Binder design review: YcfA-like protein

The target is a YcfA-like protein from Chloroflexota.

Target sequence: MATHDKLIAKWRNNPRDVRFEEIDRVLLRVGFTKRQRGTSHAVYTKDAYRLTIPFRQPHILPVYVRQVLQVLDELQELRDEE

Starting minibinder sequence: SPSKSELLIKYRKLRRKFNINLRKYRRRTAAVAASGRKPSESEEEEIELMKTALYELQDQAEDVKEAIAAA

In silico complex, binder last:
């Protein structure tokens, strides 16, 4: 099991305890391209997927964690269908 | 590729959409603040989705502005 799978499982169990840096690292690792014009939010794209994530400290809001998890689940399902 | 005049029309349309949505967002957040209570999880989520819609419109408008400058 890849290192990021344990982190993703942690997010599912406690989406209120997710740091922006964790999201950033995982999305970049799985192949998203990051775009950031300022300090309010980052945009991540991969193929047809687009995630817009506002910065917040110490944790991002759970609605954005759920959006990320949905996209990661869909990407994993595509790989599993090969 | 789109002409400069087509890009100008698109920019004005995006700016108008942004201003409409900004007024809605400000009205909603002001109403929650005036209530003096913590918003429900569903209210918080709705407000956050309004906020990211504003960010996306702003980003699209900046993209069009850059394209106008390059044309």

All structures and binding effects here are model predictions, and experiments might show something different.

1. The round puts asparagine in place of binder Asp63, and the calculation shows no preference. The aspartate, on the binder's second helix, forms salt bridges with target Arg35 and Arg37, whereas the neutral amide only hydrogen-bonds to Arg37. This charge therefore seems dispensable. The starting design remains the current lead.

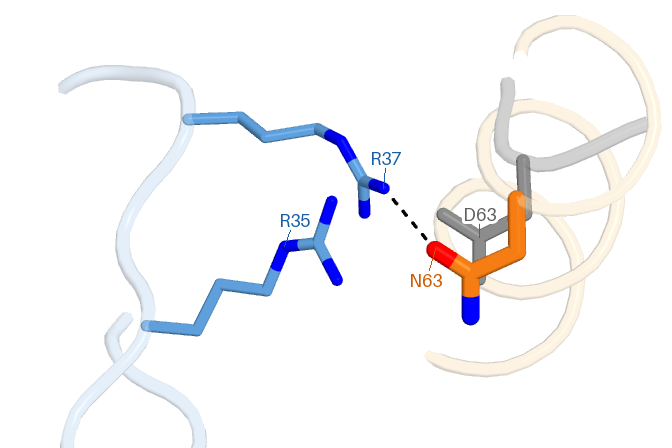
Asparagine in place of binder Asp63 near target Arg35 and Arg37, with the old side chain gray, the new one orange and target residues blue. In every panel, a dashed line is a polar contact in that particular model; the text follows the consensus of the predictions, so the two can differ.

2. The binder takes phenylalanine in place of Leu49, serine in place of Tyr55 and aspartate in place of Glu66. The calculation strongly disfavors the set, which is dropped. In the current lead, Leu49 grazes target Gln67, Tyr55 rests against target Ser40, His41 and Pro54, and Glu66 pairs with target Arg37. The variant cannot be placed reliably, so the lost aromatic packing is only one possible cause.

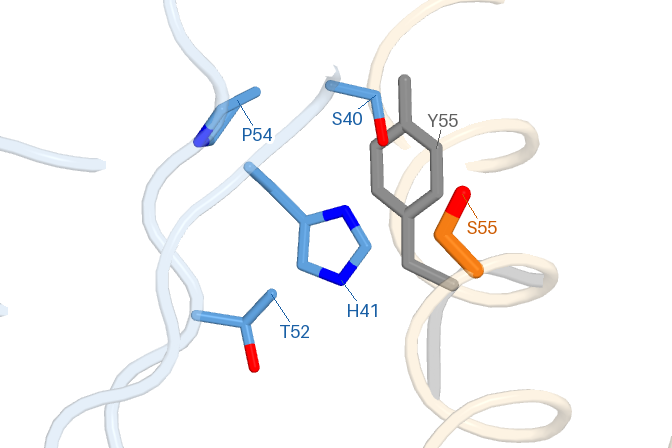
Serine in place of binder Tyr55, with target Ser40, His41, Thr52 and Pro54.

3. Serine in place of binder Glu48 is strongly favored by the calculation and gives a new current lead. Serine keeps the hydrogen bonds and packing with target Tyr64 but gives up target Leu61. Binder Glu44 and Glu45 now lie against that leucine, and Glu44 gains a salt bridge to target Arg56, while binder Tyr55 leaves target Pro54. The smaller side chain probably lets the helix settle more snugly.

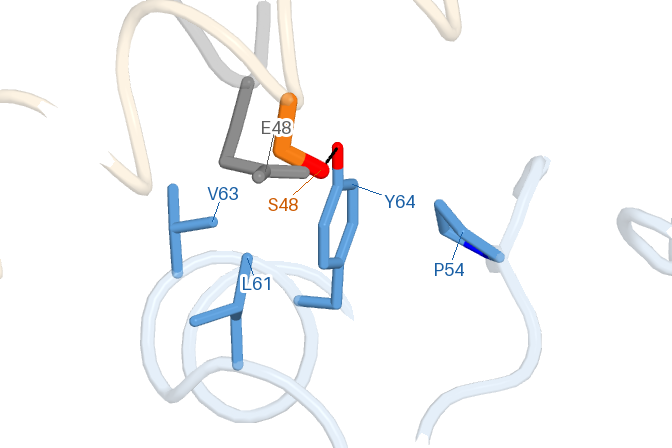
Serine in place of binder Glu48, with target Pro54, Leu61, Val63 and Tyr64.

4. Isoleucine in place of binder Glu45, tyrosine in place of Leu49 and methionine in place of Glu62 are together heavily disfavored, and the current lead stands. There, Glu45 touches target Leu61 and Val63, hydrogen-bonds to the Val63 backbone and pairs with target Arg66. Leu49 nestles against target Val63 and Tyr64, and Glu62 just reaches target Arg37. Lost polar contacts or crowding at position 49 could be responsible, but the variant has no dependable pose to check.

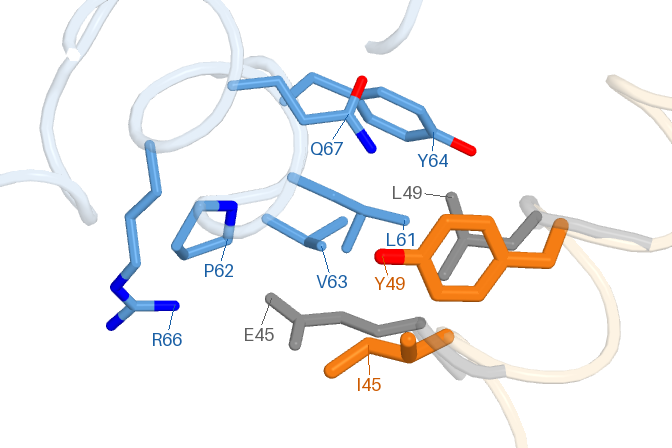
Tyrosine in place of binder Leu49 and isoleucine in place of Glu45, with target Leu61, Val63, Tyr64 and Arg66.

5. This round tries alanine in place of binder Ser42, glutamate in place of Ser48 and serine in place of Glu56. The calculation disfavors it, so nothing is kept. Glu48 returns to target Leu61, and the contacts that binder Glu44 and Glu45 gain in round 3 disappear, supporting the idea that position 48 should be small. Ser56 also loses the hydrogen bond to target Thr52. Position 42 makes no lasting contact either way.

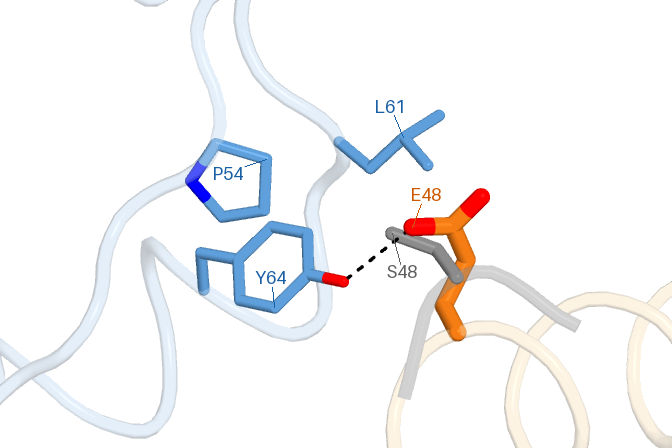
Glutamate in place of binder Ser48, with target Pro54, Leu61 and Tyr64.

6. With tryptophan in place of Glu44, isoleucine in place of Ser48 and tryptophan in place of Asp59, the binder is strongly disfavored and set aside. The edits remove the groups that link Glu44 to target Arg56, the Ser48 side chain to target Tyr64, and Asp59 to target Arg37, His41 and Arg50. Bulky, largely nonpolar replacements plausibly fit these polar sites poorly, though no trustworthy arrangement emerges for the variant.

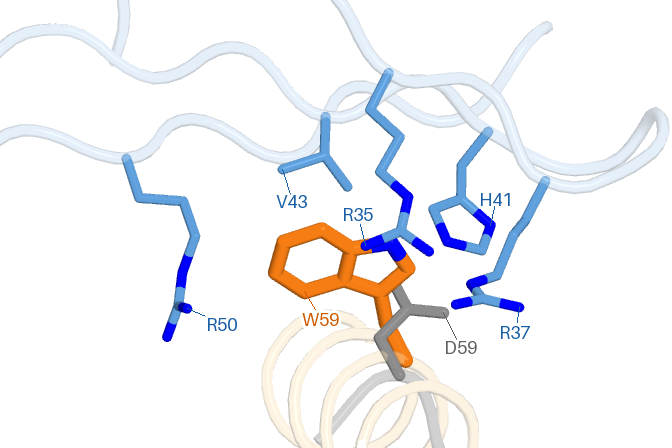
Tryptophan in place of binder Asp59, with target Arg35, Arg37, His41, Val43 and Arg50.

7. The edits are lysine in place of binder Tyr11, aspartate in place of Glu56 and leucine in place of Lys65. The calculation favors them, and all enter the current lead. Asp56 keeps the hydrogen bond and packing with target Thr52 and adds a salt bridge to target Arg50. Binder Asp59 and Glu62 also gain contacts with target Arg37. Positions 11 and 65 stay off the interface, so the shorter acid is the likeliest contributor, although it is not tested alone.

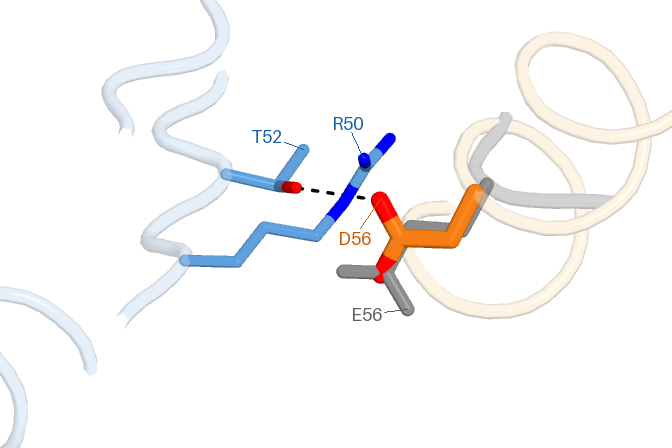
Aspartate in place of binder Glu56, with target Arg50 and Thr52.

8. Alanine in place of binder Ser5, serine in place of Thr52 and lysine in place of Gln58 are favored as a group and carried forward. The threonine sits against target Thr52, Pro54 and Tyr64; the serine stays against Tyr64 and hydrogen-bonds to it and to target His41. Binder Lys51 now meets His41, and binder Tyr55 leans on target Arg37 and hydrogen-bonds to target Ser40, while binder Asp59 loses hydrogen bonds to Arg37 and His41. This rearrangement may explain the gain, since positions 5 and 58 have no stable target partner.

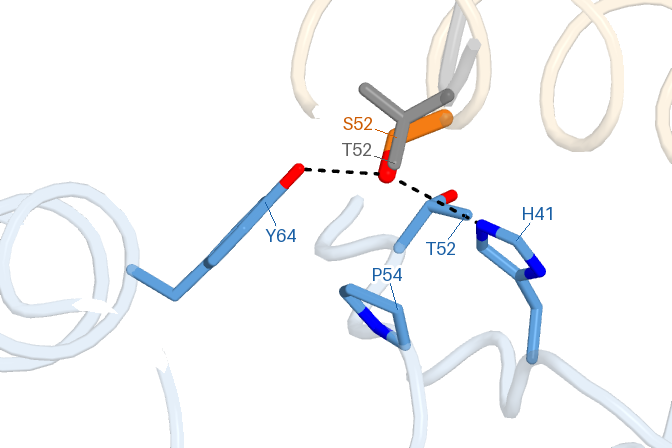
Serine in place of binder Thr52, with target His41, Thr52, Pro54 and Tyr64.

9. The binder's first helix receives serine in place of Ala5 and isoleucine in place of both Leu14 and Thr29. The result is disfavored and discarded. None of these positions holds a contact with the target, before or after. Binder Tyr55 slips off target Arg37, but the contacts offer no direct explanation.

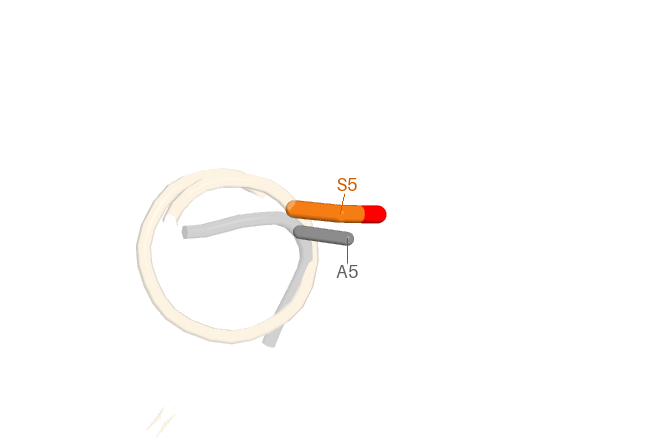
Serine in place of binder Ala5, with the old binder laid onto the new pose and no target residue close enough to draw.

10. This round combines asparagine in place of binder Ser48, valine in place of Asp59 and lysine in place of Glu62. The calculation disfavors the combination, leaving the current lead intact. Asn48 retains only the backbone part of the hydrogen bonding with target Tyr64 and touches target Leu61, which binder Glu45 loses. Val59 forfeits the salt bridges to target Arg35, Arg37 and Arg50, and Lys62 sets a positive charge against Arg37. A new pairing of binder Asp63 with Arg37 apparently does not compensate.

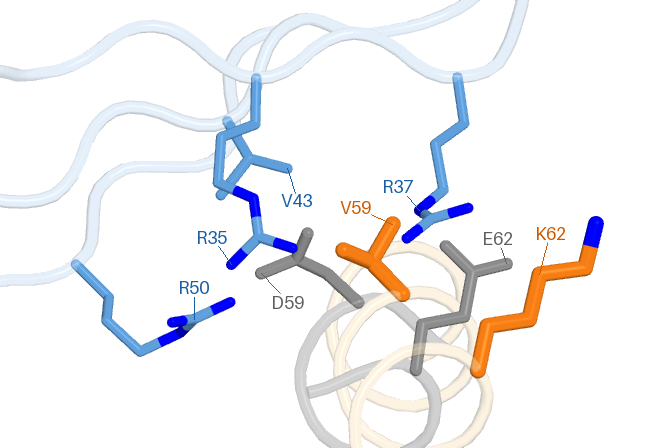
Valine in place of binder Asp59 and lysine in place of Glu62, with target Arg35, Arg37, Val43 and Arg50.

11. Isoleucine in place of binder Glu41, arginine in place of Glu44 and aspartate in place of Glu45 are neither favored nor disfavored, and are not adopted. Salt bridges to target Arg16, Arg56 and Arg66 vanish, and Arg44 sits near the similarly charged Arg56. The contacts do not explain this tolerance, though packing with target Leu61 and Val63 partly survives. These charge pairs may contribute little.

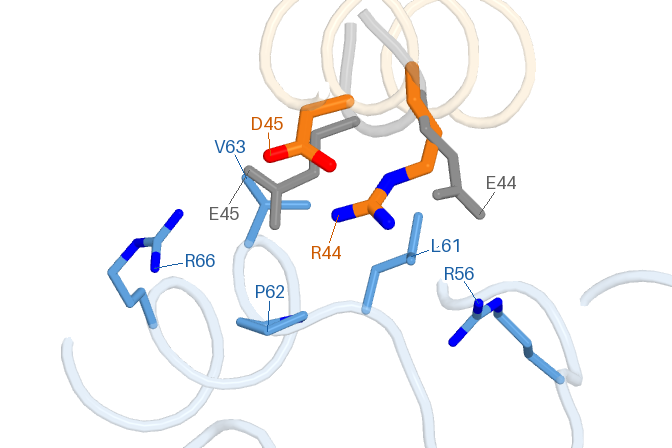
Aspartate in place of binder Glu45 and arginine in place of Glu44, with target Arg56, Leu61, Val63 and Arg66.

12. The binder takes arginine in place of Glu45, alanine in place of Tyr55 and histidine in place of Glu62. The calculation disfavors this by a wide margin, and the edits are dropped. The variant's position on the target is uncertain. Arg45 might repel target Arg66, and alanine lacks the ring and hydroxyl that engage target Arg37, His41 and Ser40. Histidine may also disturb the contact of position 62 with Arg37.

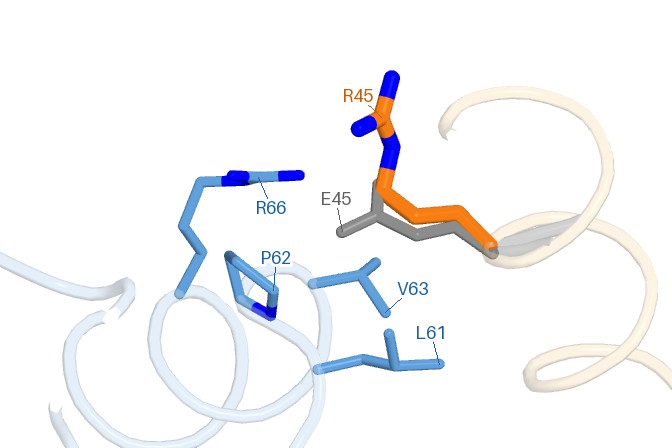
Arginine in place of binder Glu45, with the variant laid onto the earlier design's pose beside target Leu61, Pro62, Val63 and Arg66.

13. The round tries aspartate in place of binder Lys51, threonine in place of Ser52 and serine in place of Asp56. The calculation is about indifferent, so the current lead stays. Asp51 hydrogen-bonds to target His41, and threonine here keeps the hydrogen bonds to target His41 and Tyr64, suggesting that either hydroxyl side chain can serve. Ser56 loses the salt bridge to target Arg50, perhaps offset by a new one between binder Asp63 and target Arg37.

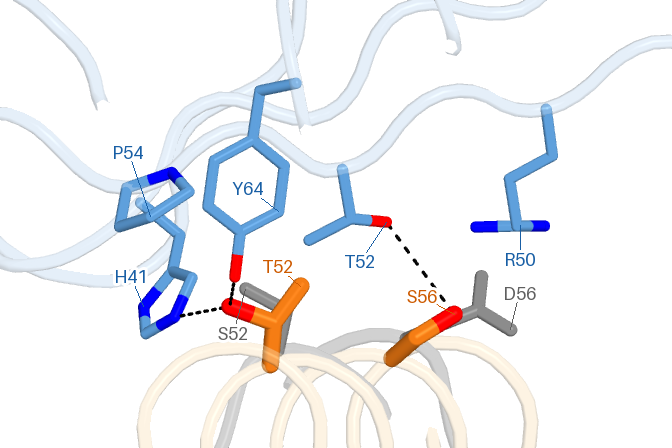
Threonine in place of binder Ser52 and serine in place of Asp56, with target His41, Arg50, Thr52 and Tyr64.

14. Tyrosine in place of both Glu41 and Lys51, with threonine in place of Asp59, yields a binder that is disfavored and not kept. Tyr41 exchanges a salt bridge for packing against target Arg16, Leu61 and Pro62, and Tyr51 still meets target His41. Thr59 offers just a hydrogen bond to target Arg50, where aspartate bridges target Arg35, Arg37 and Arg50. As in round 10, losing this acid is a likely cost, even though binder Asp63 and Glu66 now pair with Arg37.

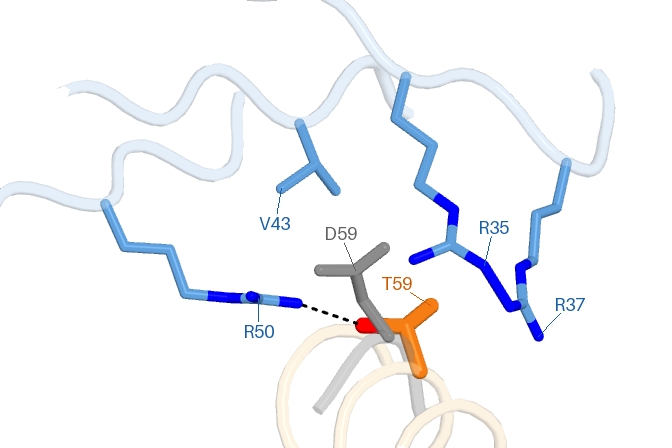
Threonine in place of binder Asp59, with target Arg35, Arg37, Val43 and Arg50.

15. Valine in place of binder Ile47 comes out about level in the calculation, and isoleucine stays. Neither side chain consistently touches the target, which probably explains why this small trim matters little.

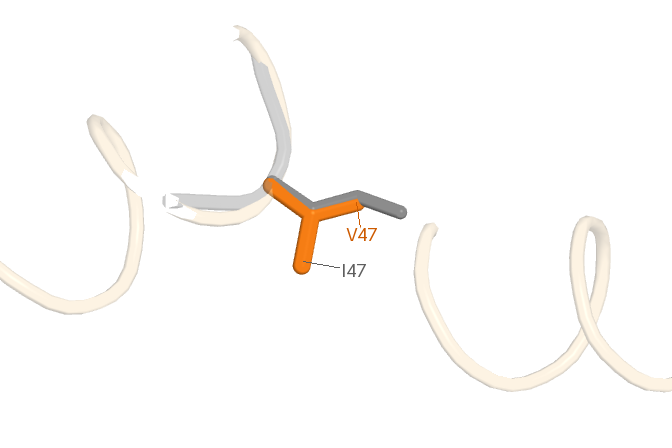
Valine in place of binder Ile47, with no target residue near enough to draw.

16. Asparagine in place of binder Lys13 draws no preference from the calculation and is not retained. This first-helix position has no lasting contact with the target in either form.

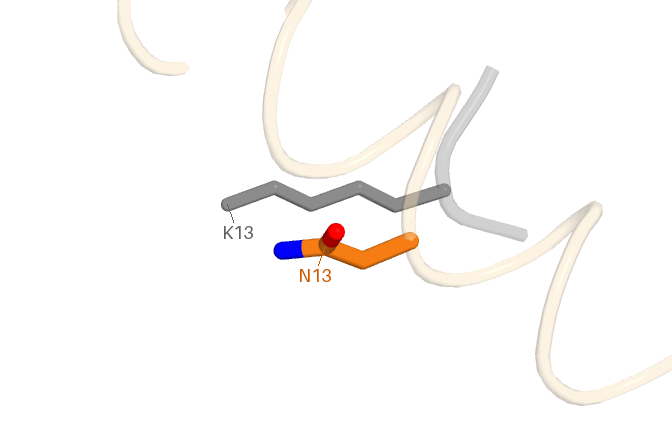
Asparagine in place of binder Lys13, with no target residue within drawing range.

The best design overall comes from round 8 and carries Ala5, Lys11, Ser48, Ser52, Asp56, Lys58 and Leu65. The calculation strongly favors it over the start and predicts its interface with confidence.

Final sequence: SPSKAELLIKKRKLRRKFNINLRKYRRRTAAVAASGRKPSESEEEEISLMKSALYDLKDQAEDVLEAIAAA

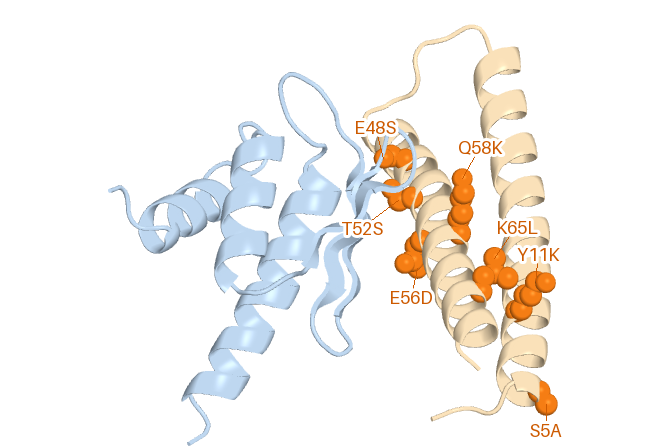
The whole final complex, with the target pale blue, the binder pale orange and side chains that differ from the start as orange spheres.

The predictions favor a binder whose second helix presents small hydroxyl side chains to target Tyr64 and His41, and acids to target Arg35, Arg37 and Arg50. Serine at binder position 48 is the only gain shown by a single edit. Grouped edits point to serine or threonine at 52, leucine at 49, tyrosine at 55 and aspartate at 59. Aspartate at 56 may help but appears replaceable, as do the charge at 63 and the salt bridges from 41, 44 and 45. The predictions argue against larger side chains at 48 and, less certainly because these edits come in groups, against aromatics at 49, small residues at 55, neutral residues at 59 and non-acidic residues at 45.